# Mutating a nanobody against a MoaD/ThiS family protein

The target is a MoaD/ThiS family protein from a Dehalococcoidia bacterium.

Target sequence: MLNAACVDSEGLVEKNVKVKLPLLLRKFAGGQEVVEVAGYDITECLGNLTAQFPGLRRWLFTKQGEVATYVRLFINRRQASVDAELKDGDELLILIAVSGG

Starting nanobody, numbered sequentially along the chain: QVQLVESGGGSVQAGGSLRLSCAASGYTISKLTIGWFRQAPGKEREGVAALYVRYERTYYADSVKGRFTVSLDNAKNTVYLQMNSLKPEDTALYYCAAQVIPTSYYLEPEYYDYWGQGTQVTVSA

However plausible they seem, the structures and binding effects described here are computed predictions, not measurements.

Design 1. Y52H, Y55F and R57F alter CDR2 of the starting nanobody, the first parent sequence. Binder Y52 and Y55 hydrogen-bond to target D41, Y55 also rests against Y40, and binder R57 lies on target L12 and Y40 while forming a salt bridge with E44. The design ranks lower and is dropped. In a shifted pose, H52 only grazes target E44, and the phenylalanines offer packing alone. Losing polar bonds to the acidic D41 and E44 is a likely cost, though no single mutation can be blamed.

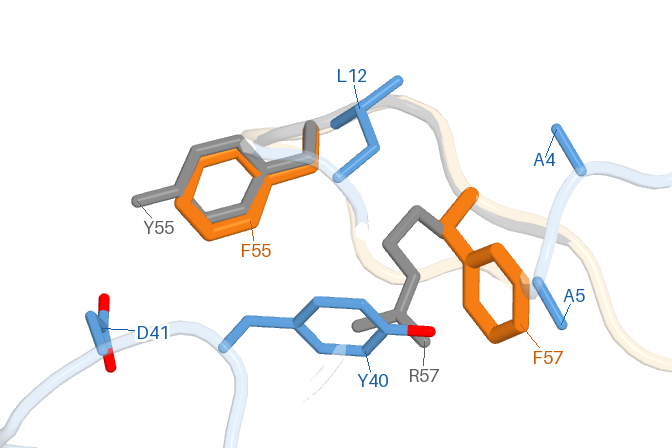
R57F and Y55F near target L12, Y40 and D41, with the old binder laid onto the new pose, old side chains in gray, new ones in orange and target residues in blue. The close-ups each come from a single predicted structure, whose polar contacts are dashed; the discussion ignores those that don't recur across predictions.

Design 2. T58K lengthens a CDR2 residue that lightly touches target S9 and E10. The ranking is about the same, and the parent sequence stays. K58 makes a backbone-to-backbone hydrogen bond with target S9, which needs no lysine side chain, so the added charge seems to contribute little.

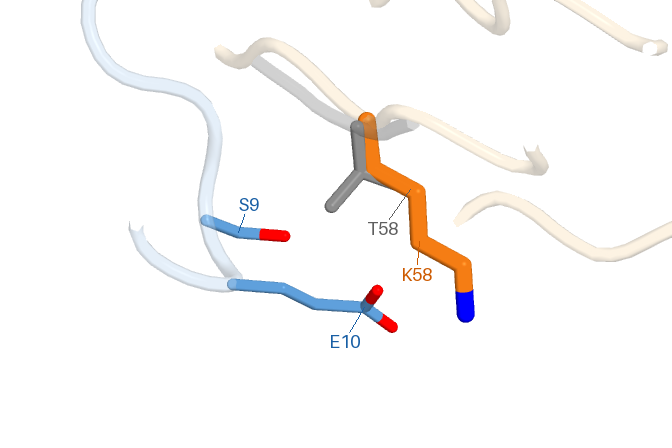
T58K beside target S9 and E10.

Design 3. R57W, I101T and S104T come together. Binder R57 contacts target L12, Y40 and E44; in CDR3, I101 sits against target F61 and G65, and S104 hydrogen-bonds to target E14 and N48. This design ranks far lower and is discarded. No reliable pose emerges, so any explanation, such as lost charge at 57 or crowding at 104, is a guess.

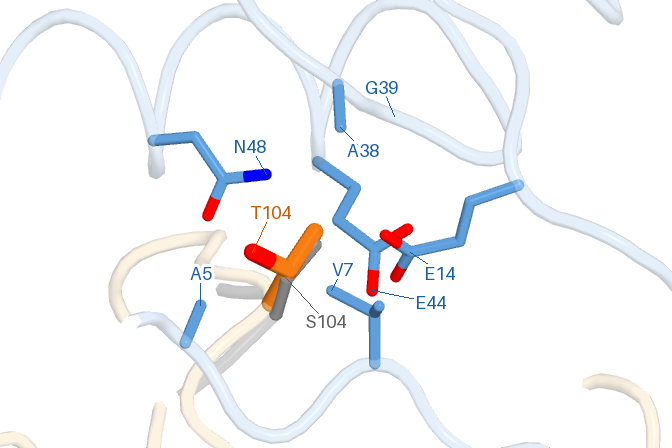
S104T, with the variant laid onto the earlier design's pose, near target E14, E44 and N48.

Design 4. Y52R, P102G and S104G replace binder residues that respectively bond to target D41, rest on T43, and bond to E14 and N48. The combination ranks lower and is not kept. Its placement on the target is uncertain. Two glycines may loosen CDR3, but the mutations cannot be judged separately here.

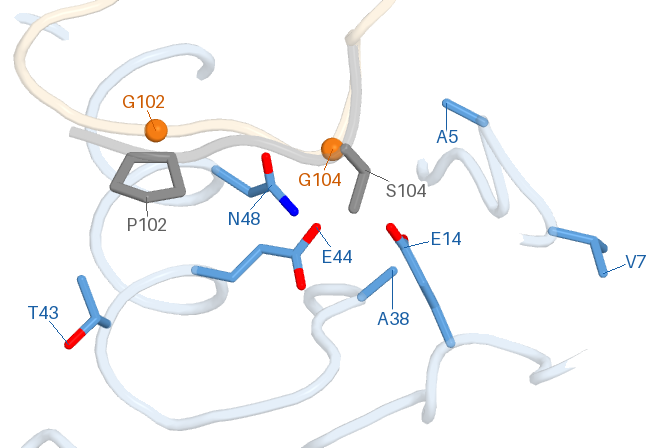
S104G and P102G with target E14, T43, E44 and N48.

Design 5. V100R, T103L and S104G all fall in CDR3, where V100 skims target Q64 and G65, T103 lies against target G47, and S104 bonds to target E14 and N48. The result ranks far lower than the parent sequence, which stands. Again the pose is too uncertain for contacts to explain the drop.

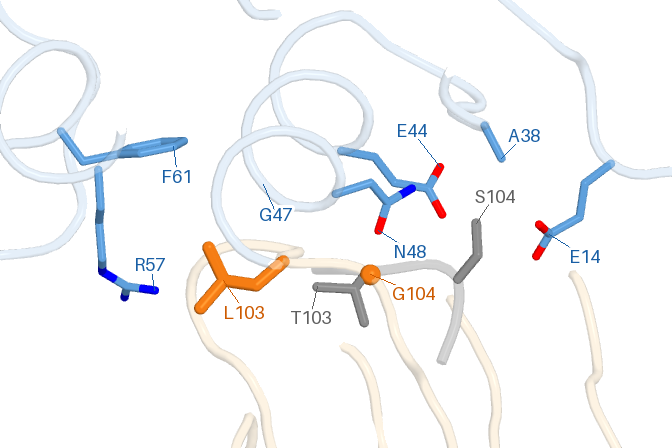
T103L and S104G with target E14, G47 and N48.

Design 6. V100I adds a carbon to the CDR3 valine that skims target Q64 and G65. It ranks higher and becomes the parent sequence. I100 now settles against target G65. Glycine leaves its backbone exposed, and the longer nonpolar side chain probably covers that surface better.

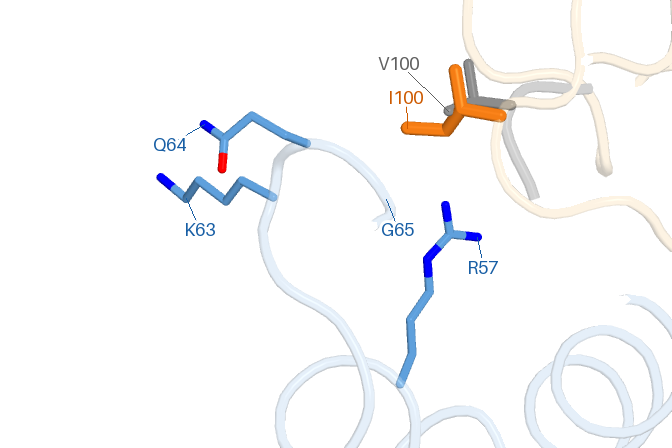
V100I among target R57, K63, Q64 and G65.

Design 7. R54P, P102A and Y105R span CDR2 and CDR3. In the starting complex, binder R54 forms salt bridges with target D41 and D83, P102 rests on target T43, and Y105 covers target A51. Ranking far lower, the design is set aside. The binder moves, A102 meets target E44, and neither P54 nor R105 holds a lasting contact. Losing both charge pairing and aromatic packing is the probable cause.

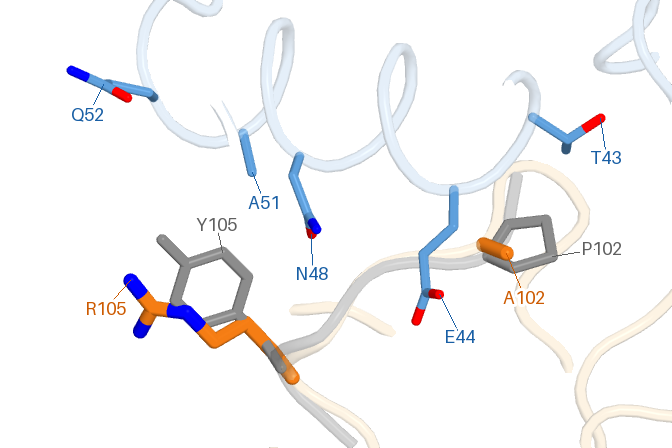
P102A and Y105R near target T43, E44, N48 and A51.

Design 8. Y111D swaps a CDR3 ring lying against target A51 for a short acid. It ranks lower, so Y111 stays. D111 hardly reaches A51, and a carboxylate is presumably a poor partner for the methyl group of this helical alanine.

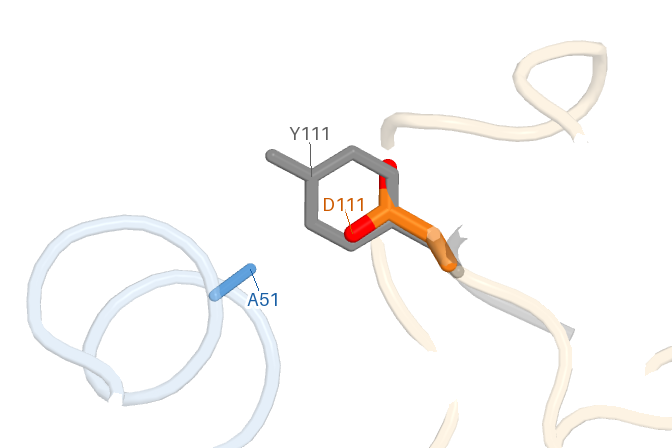
Y111D next to target A51.

Design 9. Y52R, on its own, replaces the CDR2 tyrosine that hydrogen-bonds to target D41. The design ranks far higher and is the new parent sequence. R52 forms salt bridges with target D41 and E44, so a long, positive side chain appears well matched to this acidic patch. Design 4 also contained this mutation, which suggests that the accompanying glycines masked its benefit.

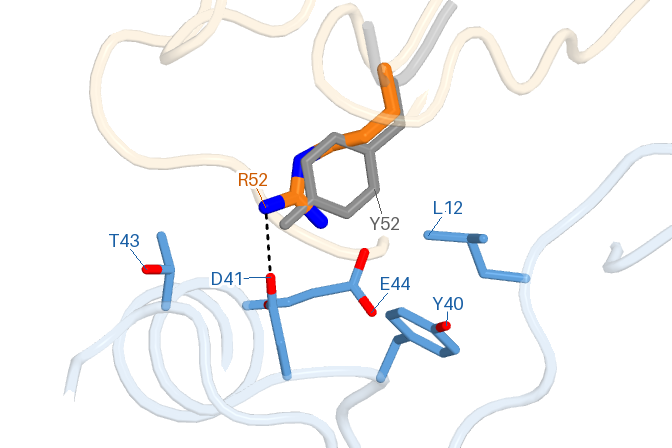
Y52R with target L12, Y40, D41, T43 and E44.

Design 10. S104G removes the CDR3 side chain that hydrogen-bonds to target E14 and N48. This mutation alone ranks far lower, and serine is retained. G104 keeps only the backbone bond to N48. The missing hydroxyl, perhaps with added loop flexibility, likely explains the fall and may also have hurt designs 4 and 5.

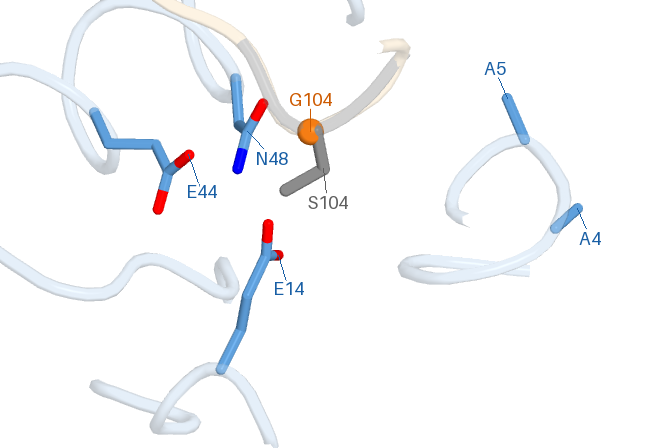
S104G near target E14, E44 and N48.

Design 11. Y55K changes a CDR2 tyrosine that lies across target L12, Y40 and D41 and hydrogen-bonds to D41. The design ranks lower and is left behind. K55 forms a salt bridge with D41, and the pose shifts, bringing binder R57 onto target Y40 and binder T58 and Y59 to target S9. These gains apparently do not repay the lost ring packing, so positive charge does not help everywhere around D41.

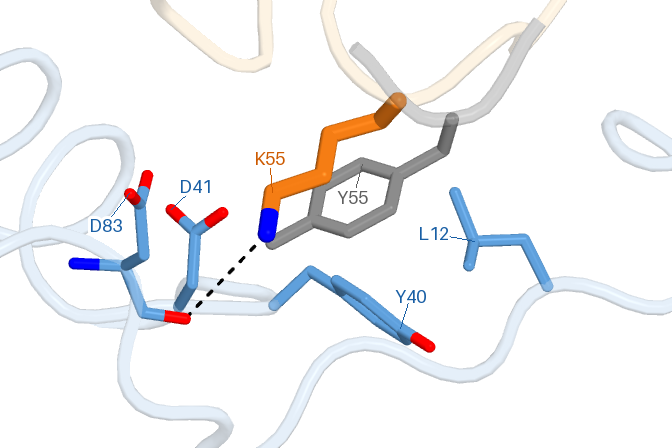
Y55K with target L12, Y40, D41 and D83.

Design 12. Y105T shrinks the CDR3 residue that covers target A51. It ranks far lower, leaving the parent sequence unchanged. T105 merely brushes target N48 and is probably too short to cover the helix as the ring does.

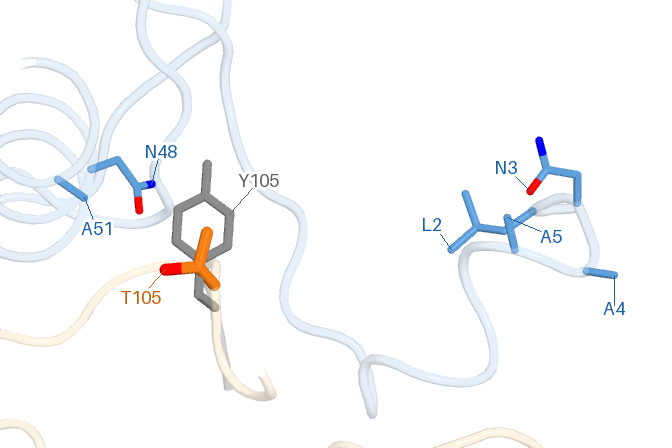
Y105T near target A4, A5, N48 and A51.

Design 13. P102A, S104G and Y105K alter CDR3 residues that respectively meet target T43, bond to E14 and N48, and cover A51. The trio ranks far lower and is rejected. In the altered pose, A102 lies against target E44, G104 retains just its backbone bond to N48, and K105 still reaches A51. Given design 10, S104G could account for much of the loss.

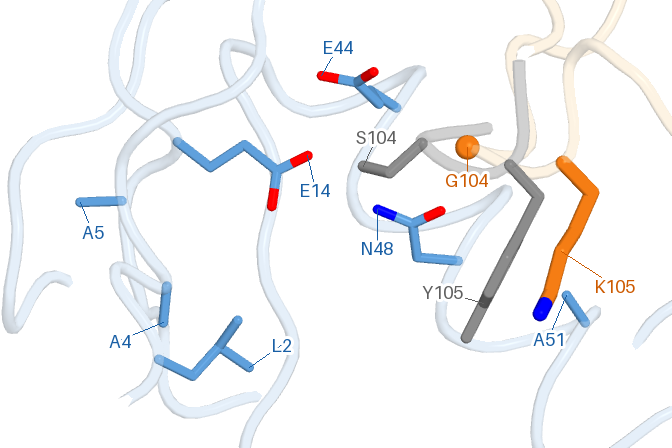
S104G and Y105K with target E14, N48 and A51.

Design 14. R52E, T58P and I100V are combined. Binder R52 pairs with target D41 and E44, T58 grazes target E10 and G11, and I100, in this parent sequence, only lightly touches the target around G65. The design ranks far lower and goes no further. The binder repositions, with R54 trading target D83 for D41; P58 has no stable contact, while V100 rests on G65. E52 sits close to target E44, making repulsion between like charges a likely contributor.

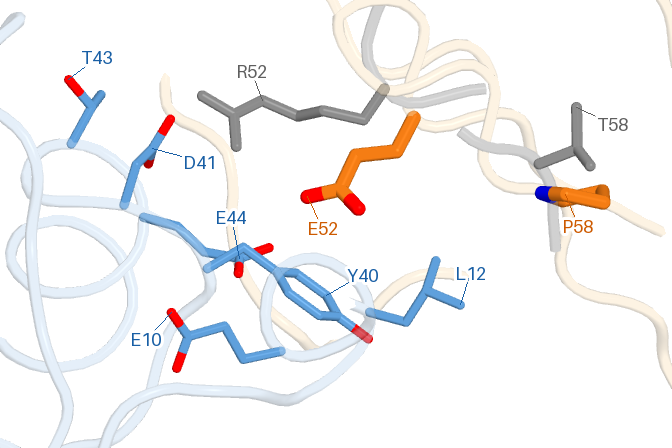
R52E and T58P near target E10, D41 and E44.

Design 15. R52F puts an uncharged ring in place of the arginine paired with target D41 and E44. It ranks far lower, and R52 remains. The pose changes and F52 finds no consistent partner. Together with the tyrosine and glutamate results, this suggests that the site rewards polar bonding, especially with a positive charge, more than bulk.

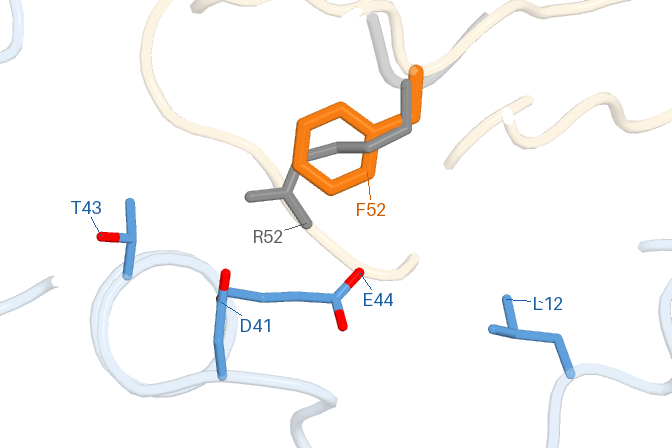
R52F with target L12, D41, T43 and E44.

Design 16. R54K, I100T and T103N affect the binder's salt bridge to target D83, its light contact around G65 and its packing against G47. The design ranks lower and is not adopted. Yet K54 preserves the salt bridge, T100 still grazes G65, and N103 lies against target G47 and N48. The contacts do not explain this result.

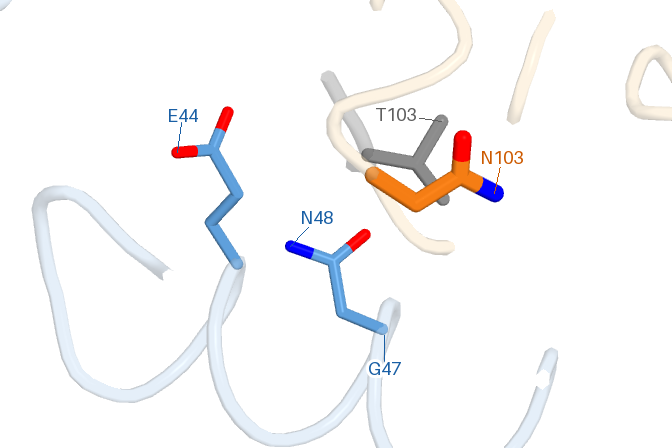
T103N beside target E44, G47 and N48.

Design 17. Y59L replaces a CDR2 tyrosine that rests on target G11 and hydrogen-bonds to the backbone of L12. It ranks about level with the parent sequence, which is kept. L59 only skims target V7, D8 and S9, but binder R57 regains a salt bridge with target E44, possibly offsetting the loss.

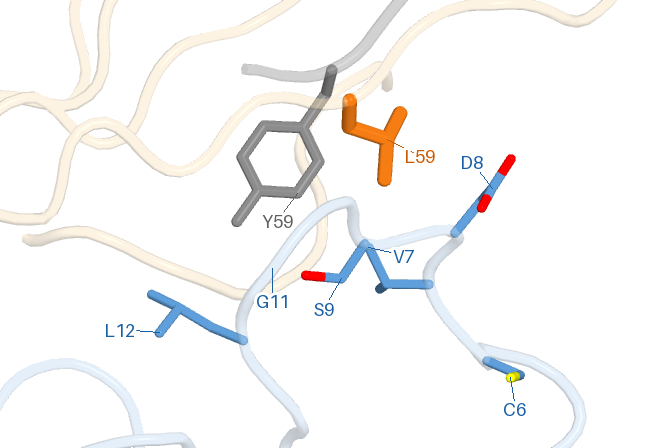
Y59L among target V7, D8, S9, G11 and L12.

Design 18. R57S in CDR2 accompanies L107F and E110Q in CDR3. Binder R57 here lies against target L12, while L107 and E110 have no persistent target contact. The design ranks higher, and all three mutations are kept. S57 still meets L12, and F107 and Q110 remain without steady partners. Binder Y105 gains packing against target N48, while R52 loses its salt bridge to E44. These contacts give no clear reason for the gain, and no one mutation can take the credit.

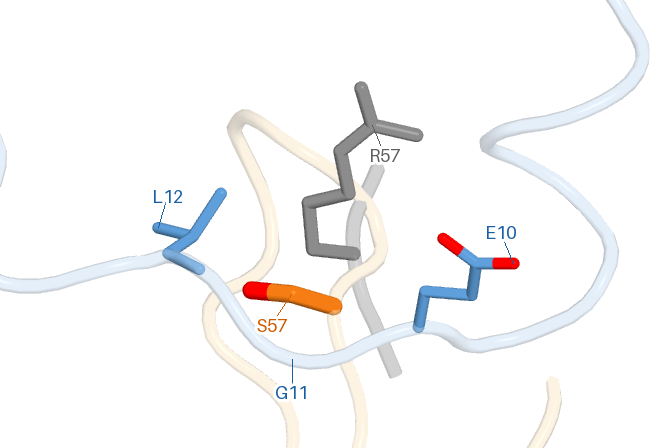
R57S near target E10, G11 and L12.

Design 18 is the best overall, carrying Y52R, R57S, V100I, L107F and E110Q. It ranks far higher than the starting nanobody, and its interface is predicted with confidence.

Its sequence: QVQLVESGGGSVQAGGSLRLSCAASGYTISKLTIGWFRQAPGKEREGVAALRVRYESTYYADSVKGRFTVSLDNAKNTVYLQMNSLKPEDTALYYCAAQIIPTSYYFEPQYYDYWGQGTQVTVSA

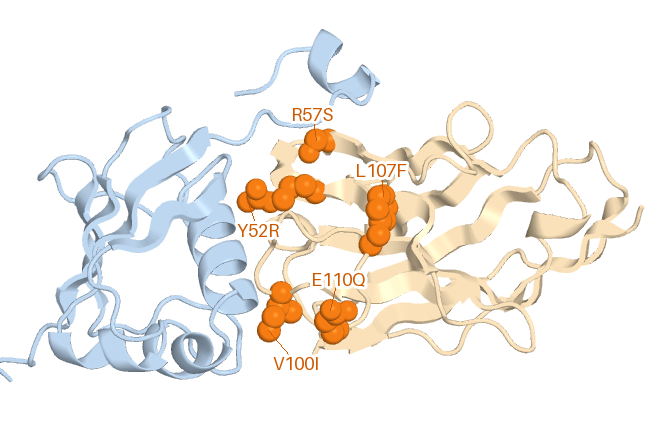
The whole final complex, with the target in pale blue, the binder in pale orange and side chains that differ from the start as orange spheres.

In the binder's CDR2, the predictions favor arginine at 52, facing the acidic patch around target D41, and tyrosine at 55, which bonds to D41 while covering L12 and Y40. In CDR3 they favor serine at 104 for hydrogen bonds to target E14 and N48, tyrosines at 105 and 111 against target A51, and isoleucine over valine at 100, beside target G65.

The modelled interface also includes salt bridges from binder K31, R54 and D113 to target E66, D83 and R57 respectively, packing by binder I101, P102 and T103, and hydrogen bonds from binder Y27 and Y106, though none of these is tested alone. Binder positions 57, 58 and 59 appear more tolerant of change. The predictions argue against an acidic or purely nonpolar residue at 52, lysine at 55, glycine at 104, and short polar replacements for the rings at 105 and 111.